# Side-chain replacements in a nanobody directed at YheU

The starting design is a 121-residue nanobody (VHH) modelled against YheU, a UPF0270 protein from Escherichia coli. Its second complementarity-determining region (CDR2) lies along a target helix, while its framework and CDR3 cover neighbouring strands.

Target: MLIPWQDLSPETLENLIESFVLREGTDYGEHERTLEQKVADVKRQLQCGEAVLVWSELHETVNIMPRSQFRE

Starting design: QVQLVETGGGLVQPGGSLRLSCTASGFTVENYDMNWVRQAPGKGLEWLSSIFSDKGVILYADSVKGRFTISRDNAKNTLYLQMNSLQPDDTAVYFCAKDPHYHDPDDRSYWGQGTQVTVSS

Structure prediction before any mutation:
Amino acid sequence: MLIPWQDLSPETLENLIESFVLREGTDYGEHERTLEQKVADVKRQLQCGEAVLVWSELHETVNIMPRSQFRE
Amino acid sequence: QVQLVETGGGLVQPGGSLRLSCTASGFTVENYDMNWVRQAPGKGLEWLSSIFSDKGVILYADSVKGRFTISRDNAKNTLYLQMNSLQPDDTAVYFCAKDPHYHDPDDRSYWGQGTQVTVSS
């Protein structure tokens, strides 16, 4: 189920994206990308349609995933 | 042991309001992403709203945006759904759900038993 991220204020959207970026917590080495860079990348992916914000029936959770992995 | 108990459902006239409560035990509500989901008779699950543990981000489905409000009372370990402007199409069993804690493979989703909301004249 798609969630309309477009209705979120810019601050709310960034906080949401930051939550997902921090939860991935998989970067080794502090120099690959900053938190701000990762958040900006996800924001760009949402804006250009490469990623979607969804409630996943399979996982019973809200998630940000690549559009190519999303099935209605 | 994790438990979620929904209360506050009932019969209401169109245009009316109800507040659902979800009292949690076995975990602290503020530490988990929490959700409201409903199931109308003969239909699949419909996600309605979530509140995230970190930063308290709140999301709503288009079908309820502007009419429903999710909130939590951490002192009472309780999640709420304030439902306004109810219509017959809102008739369903309403569930609260706890997401698993991220990065914990032994955790799982937990759901309450649901509370019936019926909107009818």

Numbering is sequential along each chain and follows no antibody scheme. Residues belong to the binder unless marked as the target's. Framework residues Val37, Trp47 and Trp111 gather around target Trp55, while Phe52 and Val57 rest on target Leu16. Salt bridges join Asp33 and Asp54 to target Arg23, Lys55 to target Glu18, and Lys65 to target Asp7. All structures and outcomes are computed, so experiments might show otherwise.

The baseline is the best design so far, beginning with this one.

## Trial 1: Ser35, Ser52 and Val55

Serine goes in place of both Asn35 and Phe52, and valine in place of Lys55. Asn35 grazes target Trp55 and Glu60, Phe52 contacts target Leu16, Phe20, Arg23 and Val62, and Lys55 pairs with target Glu18.

The variant shows a predicted loss in affinity. It has no reliable pose, but removing both an aromatic ring and a salt bridge is a plausible cause.

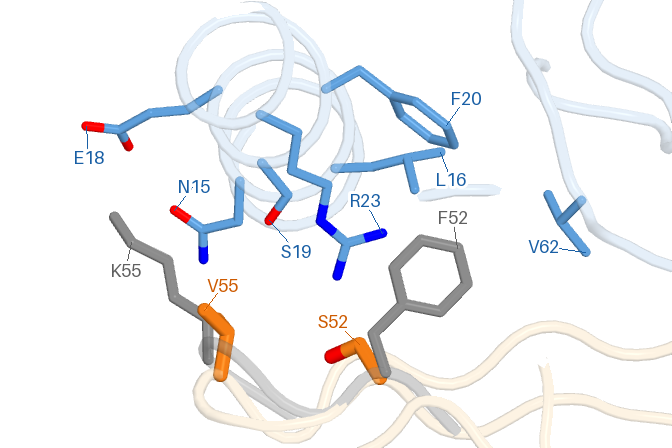
Ser52 and Val55 are laid onto the baseline pose near target Leu16, Glu18 and Arg23, with old side chains gray, new ones orange and target residues blue. Only one of the repeated predictions is pictured each time, with dashes for its possible hydrogen bonds; the text counts only contacts that most of the models share.

## Trial 2: Leu54, Ser57 and Asp103

Leucine stands in place of Asp54, serine in place of Val57 and aspartate in place of His103. Asp54 bonds to target Ser19 and Arg23, Val57 touches target Asn15 and Leu16, and His103 has no lasting partner.

When these replacements are modelled, the complex is destabilized. The new contacts are uncertain, though serine probably covers target Leu16 less well than valine.

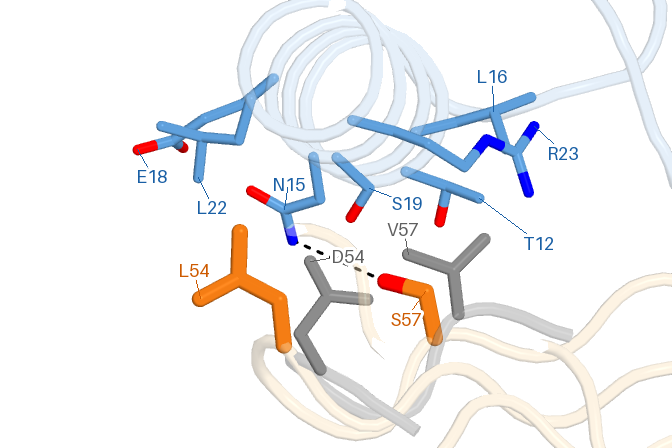
Leu54 and Ser57 appear with target Asn15, Leu16, Ser19 and Arg23.

## Trial 3: Asn55, Trp58 and Trp103

This trial puts asparagine in place of Lys55 and tryptophan in place of both Ile58 and His103. Lys55 meets target Asn15 and Glu18, Ile58 brushes target Leu8, and His103 makes no regular contact.

Carrying these replacements, the nanobody is expected to bind more weakly than the baseline. Its placement is unresolved, and either the lost charge or the added bulk could be responsible.

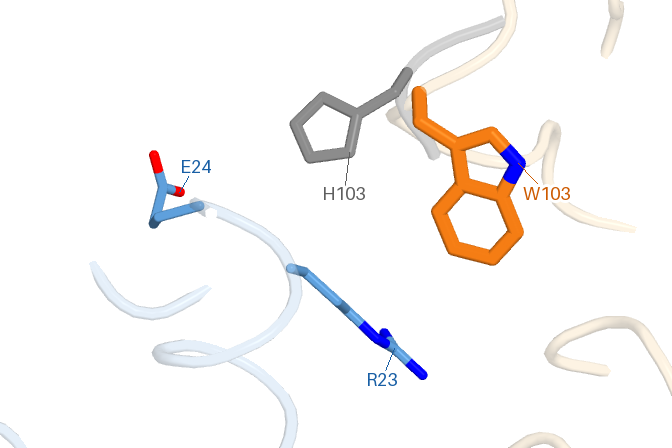
Trp103 is overlaid on the baseline pose with target Arg23 and Glu24.

## Trial 4: His35 and Gln57

Histidine goes in place of Asn35, at the edge of target Trp55 and Glu60, and glutamine in place of Val57, which lies against target Asn15 and Leu16.

With this pair, predicted affinity falls. No dependable structure emerges, but both side chains grow and may fit poorly against the target.

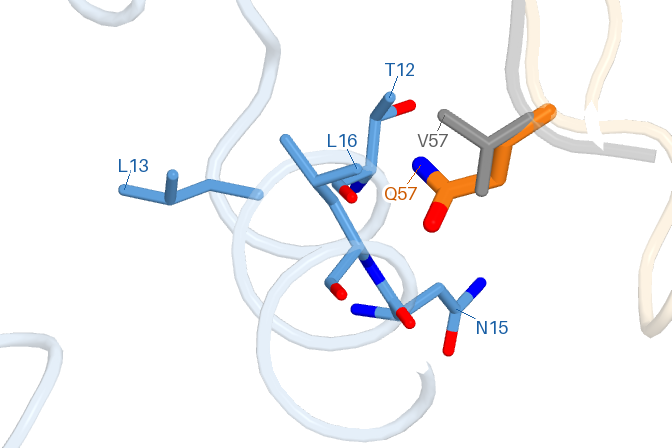
Gln57 is superimposed on the baseline pose near target Thr12, Asn15 and Leu16.

## Trial 5: Arg30, Tyr54 and Pro109

The variant has arginine in place of Glu30, tyrosine in place of Asp54 and proline in place of Ser109. Glu30 has no settled contact, Asp54 engages target Ser19 and Arg23, and Ser109 skims target His59 and Glu60.

Together they raise computed affinity, and the variant becomes the baseline. Tyr54 gives up the salt bridge but lies across target Asn15, Glu18, Ser19 and Leu22, hydrogen-bonding to that glutamate. Asp99 also gains a hydrogen bond to target Thr61. Arg30 and Pro109 make little or no contact, so broader coverage of the helix is the likeliest explanation, although tyrosine is not tested alone.

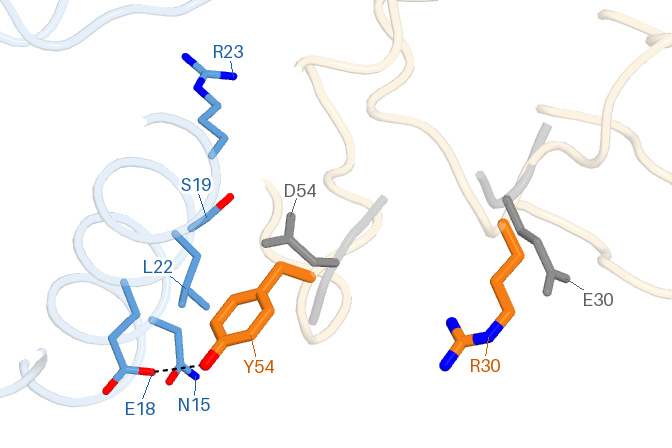
Tyr54 and Arg30 are shown with target Asn15, Glu18, Ser19, Leu22 and Arg23.

## Trial 6: Pro35 and Lys50

Proline comes in place of Asn35, which now rests on target Trp55, and lysine in place of Ser50, which just reaches target Val62.

Predicted binding moves sharply downward from the baseline, leaving no trustworthy pose. Proline may disturb the nanobody's strand, and lysine may force a charge against a nonpolar surface.

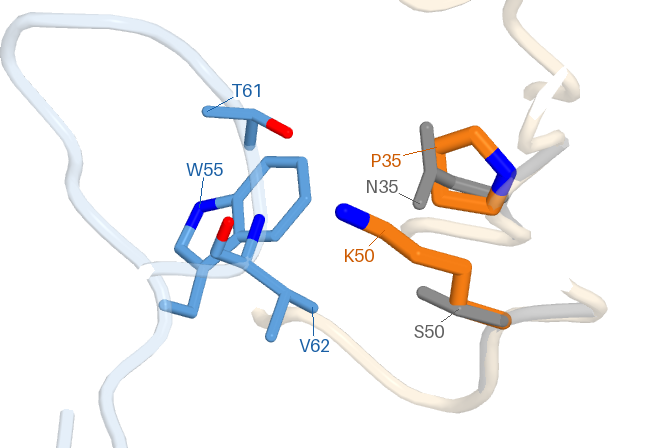
Lys50 and Pro35 are laid onto the baseline pose with target Trp55, Thr61 and Val62.

## Trial 7: Ile35 and Phe58

Isoleucine stands in place of Asn35, next to target Trp55, and phenylalanine in place of Ile58, in light contact with target Leu8.

Against the target, this variant shows a large predicted loss in affinity. It cannot be placed with confidence, so contacts offer no explanation.

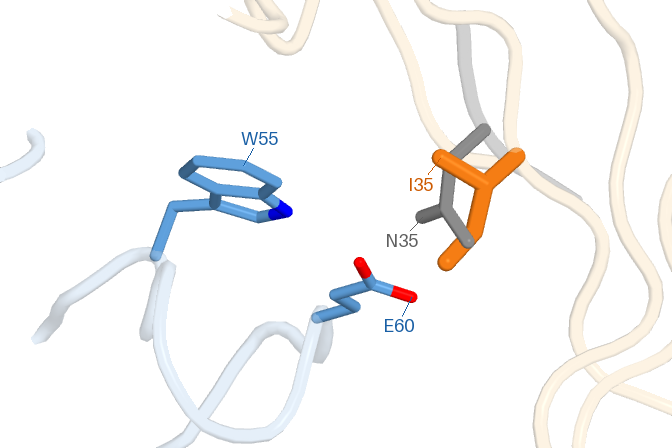
Ile35 appears with target Trp55 and Glu60.

## Trial 8: Glu52 and Ile99

Glutamate goes in place of Phe52, which covers target Leu16 and Val62, and isoleucine in place of Asp99, which hydrogen-bonds to target Thr61.

Once modelled, the complex is strongly destabilized, and its geometry is uncertain. Both changes look mismatched, with a charge facing hydrophobic residues and a hydrocarbon facing a hydrogen-bond partner.

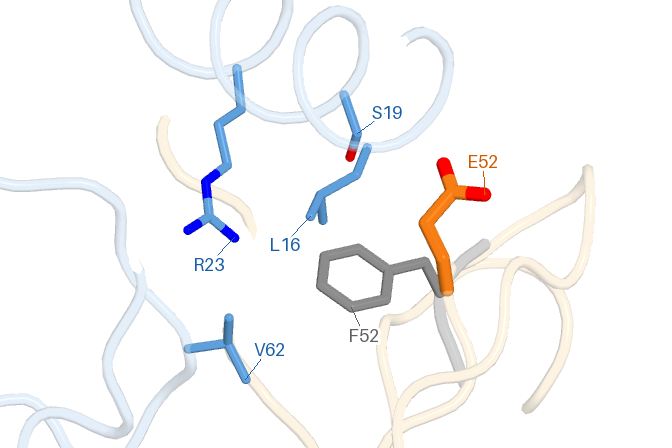
Glu52 is overlaid on the baseline pose with target Leu16, Ser19, Arg23 and Val62.

## Trial 9: Gly50 and Ala109

This trial sets glycine in place of Ser50 and alanine in place of Pro109. The old residues only graze target Val62 and Glu60, respectively.

With both, the nanobody is expected to be a stronger binder, and it becomes the baseline. Ala109 settles against target Glu60, while Gly50 has no persistent contact. Leu45 now reaches target Trp55, and Leu59 reaches target Ile3. The smaller residues may let the surrounding surface seat more closely.

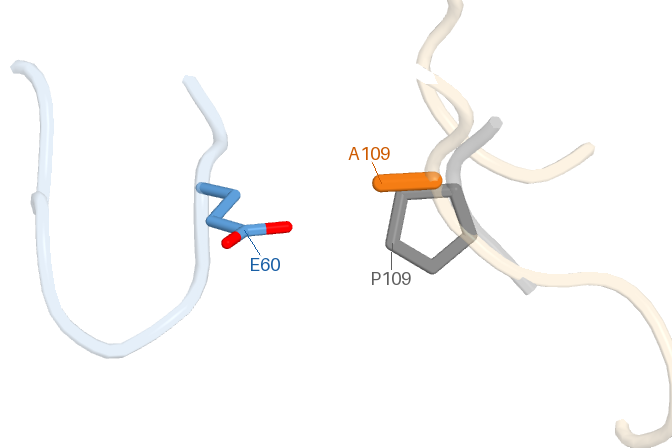
Ala109 is shown with target Glu60.

## Trial 10: Ile57, Gly99 and Pro102

Isoleucine comes in place of Val57, glycine in place of Asp99 and proline in place of Tyr102. Val57 contacts target Asn15 and Leu16, Asp99 bonds to target Thr61, and Tyr102 leans on target Arg23.

Predicted affinity stays about where it was, and the baseline is kept. Ile57 and Pro102 retain their predecessors' partners. The hydrogen bond from position 99 disappears and Leu45 leaves target Trp55, but Pro100 now meets target Thr61, perhaps compensating.

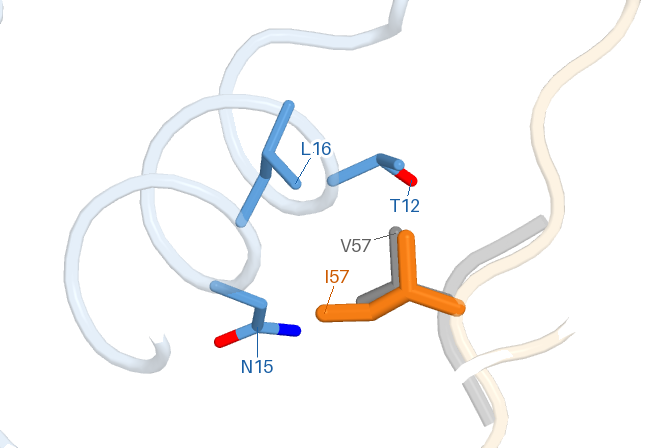
Ile57 appears with target Thr12, Asn15 and Leu16.

## Trial 11: Ile55 and Asn99

Isoleucine goes in place of Lys55, which hydrogen-bonds to target Asn15 and pairs with target Glu18. Asparagine goes in place of Asp99, the partner of target Thr61.

The pair greatly lowers computed affinity, and no clear binding arrangement remains. Since position 99 can lose its charge in trial 10, the removal of lysine's polar contacts is the more probable cause.

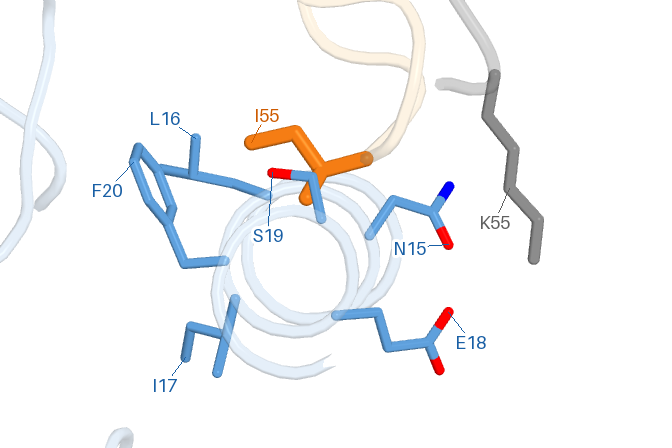
Ile55 is superimposed on the baseline pose near target Asn15, Glu18 and Ser19.

## Trial 12: Asp101 and His102

Aspartate stands in place of His101, which has no consistent target partner, and histidine in place of Tyr102, which lies on target Arg23.

Per the model, binding moves upward, and both replacements enter the baseline. His102 touches target Thr61 as well as target Arg23, and His103 joins it against the arginine. Asp101 forms no lasting contact. The pair may help CDR3 fit between helix and strand, though their contributions cannot be separated.

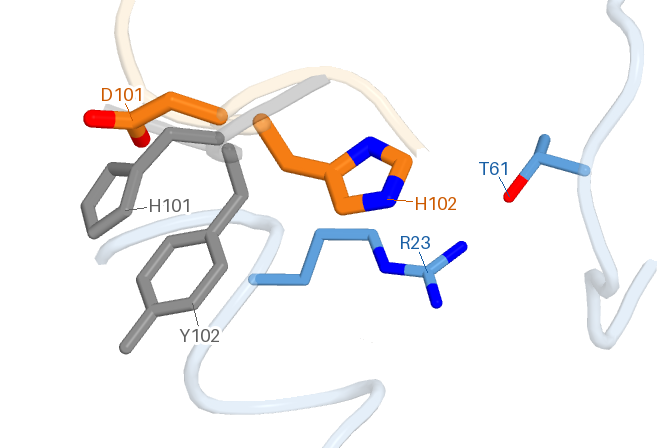
His102 and Asp101 are shown with target Arg23 and Thr61.

## Trial 13: Trp52 and Arg54

Tryptophan comes in place of Phe52, which sits on target Leu16 and Val62. Arginine comes in place of Tyr54, which spans the target helix from Asn15 to Leu22.

The variant registers a large loss in predicted affinity and has no dependable pose. Tryptophan may be too bulky, while arginine removes the tyrosine ring and could be repelled by target Arg23.

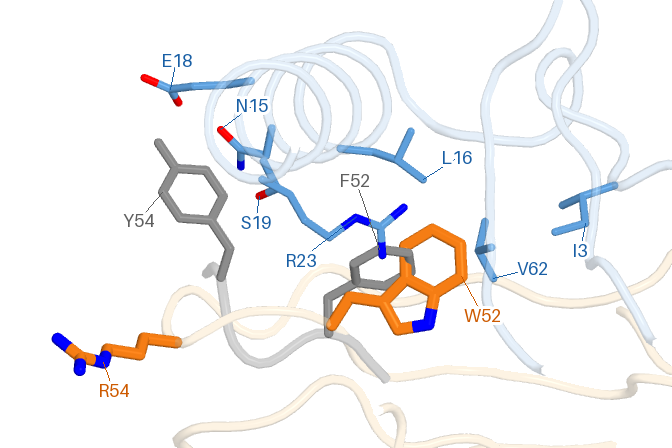
Trp52 and Arg54 appear with target Leu16, Glu18, Arg23 and Val62.

## Trial 14: Ser99 and Glu102

Serine goes in place of Asp99, bonded to target Thr61, and glutamate in place of His102, which contacts target Arg23 and Thr61.

The modelled complex is essentially unaffected in stability, so the baseline stands. Ser99 stays against target Thr61 and hydrogen-bonds to the backbone of target Glu60, whereas Glu102 only skims histidine's former partners. Asn35 gains contact with target Trp55 and Phe52 with target Ser19. Val37 and Leu45 leave target Trp55, and Trp111 loses its packing against target Glu60. These shifts apparently cancel.

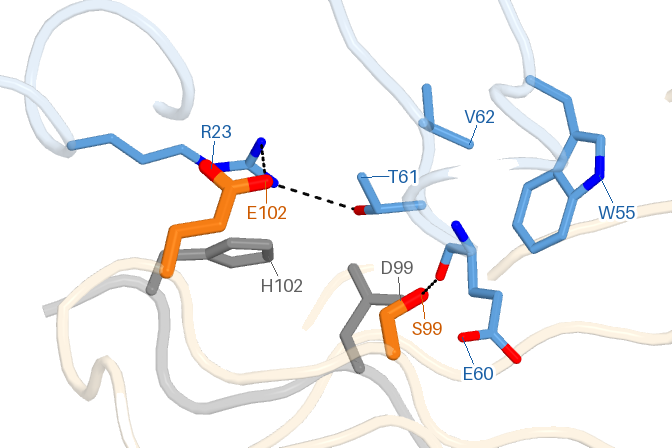
Ser99 and Glu102 are shown with target Arg23, Trp55, Glu60 and Thr61.

## Trial 15: Tyr57 and Phe59

Tyrosine stands in place of Val57, beside target Asn15 and Leu16. Phenylalanine stands in place of Leu59, which nestles among target Ile3, Leu8, Leu16 and Leu53.

Carrying these rings, the nanobody is predicted to bind far more weakly than the baseline. Its position is unresolved, but crowding of a patch already filled by aliphatic side chains is plausible.

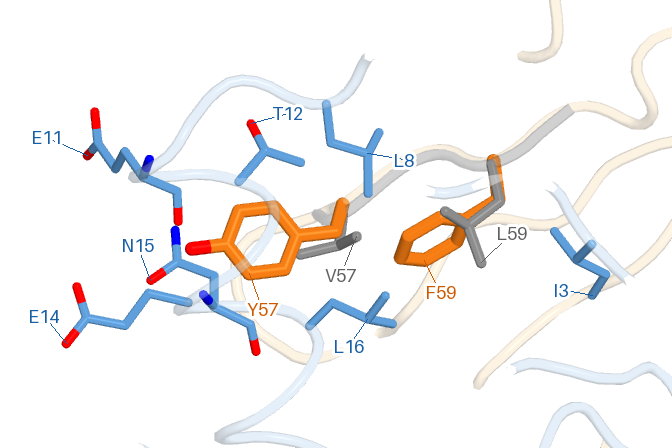
Phe59 and Tyr57 are laid onto the baseline pose near target Ile3, Leu8, Asn15 and Leu16.

## Trial 16: Val55, Gln57 and Glu99

The variant has valine in place of Lys55, glutamine in place of Val57 and glutamate in place of Asp99. Lys55 bonds to target Asn15 and Glu18, Val57 touches target Asn15 and Leu16, and Asp99 bonds to target Thr61.

With these replacements, computed affinity falls steeply, and no contacts can be assigned reliably. Val55 and Gln57 each occur in earlier losses, which casts suspicion on both without clearing Glu99.

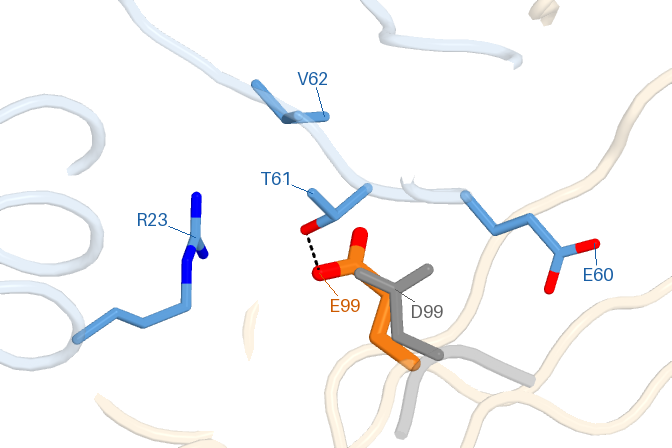
Glu99 appears with target Arg23, Glu60, Thr61 and Val62.

## Trial 17: Leu52, Ile57 and Tyr102

Leucine goes in place of Phe52, isoleucine in place of Val57 and tyrosine in place of His102. Phe52 covers target Leu16 and Val62, Val57 meets target Asn15 and Leu16, and His102 meets target Arg23 and Thr61.

The combination greatly lowers predicted affinity. Ile57 and Tyr102 keep the same partners, but Leu52 only brushes target Leu16 and Ser19. Leu59 also loses target Ile3, and Asp99 loses its hydrogen bond. Leucine probably underfills the ring's space, although undoing part of trial 12 may contribute.

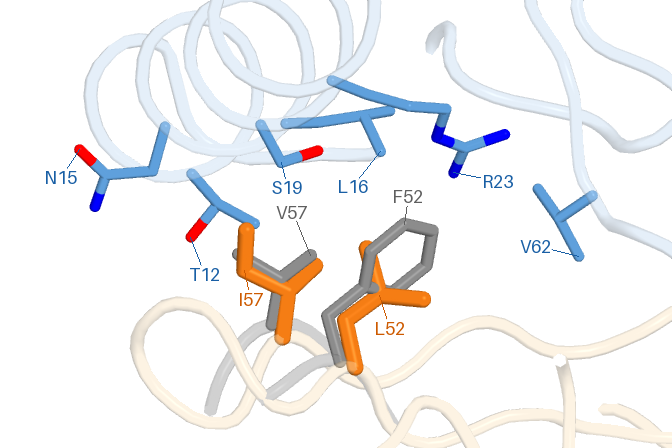
Ile57 and Leu52 are shown with target Asn15, Leu16, Ser19 and Val62.

## The resulting design

The best design is the baseline from trial 12. It differs from the start by Arg30, Gly50, Tyr54, Asp101, His102 and Ala109. Its predicted binding is far better than the starting design's, and its interface is modelled with moderate confidence.

Final design: QVQLVETGGGLVQPGGSLRLSCTASGFTVRNYDMNWVRQAPGKGLEWLSGIFSYKGVILYADSVKGRFTISRDNAKNTLYLQMNSLQPDDTAVYFCAKDPDHHDPDDRAYWGQGTQVTVSS

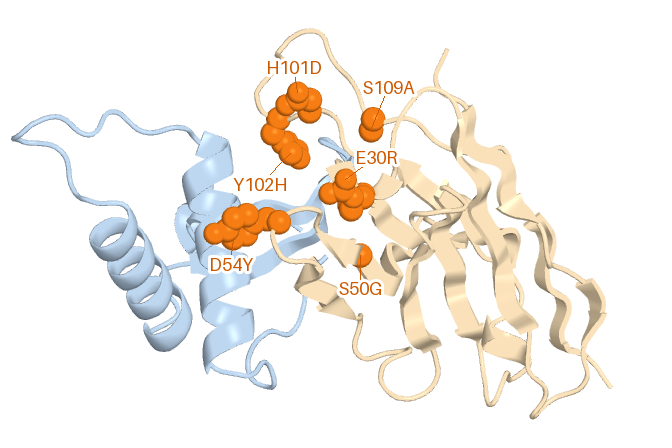
The whole final complex shows the target in pale blue and the binder in pale orange, with side chains that differ from the start as orange spheres.

## What YheU wants from a binder

Because every trial combines replacements, preferences at single positions are inferences. Along the target helix, the predictions favor phenylalanine at 52 over target Leu16 and Val62, tyrosine at 54 across the helix face, and lysine at 55 paired with target Glu18. Aliphatic side chains complete this patch, with valine or possibly isoleucine at 57 and leucine at 59.

At the target strands, the favored design surrounds target Trp55 with hydrophobic Val37, Leu45, Trp47 and Trp111, and keeps positions 50 and 109 small. It retains the untested salt bridges from Asp33 to target Arg23 and from Lys65 to target Asp7. CDR3 is more tolerant. Asp101 with His102 is favored, but glycine or serine at 99 appears in variants that match their baselines.

The predictions discourage combinations that replace Asn35, Phe52 or Lys55, put polar or aromatic side chains at 57, or add rings at 58 or 59. Variants with lysine at 50, or with leucine or arginine at 54, are also predicted to bind more weakly.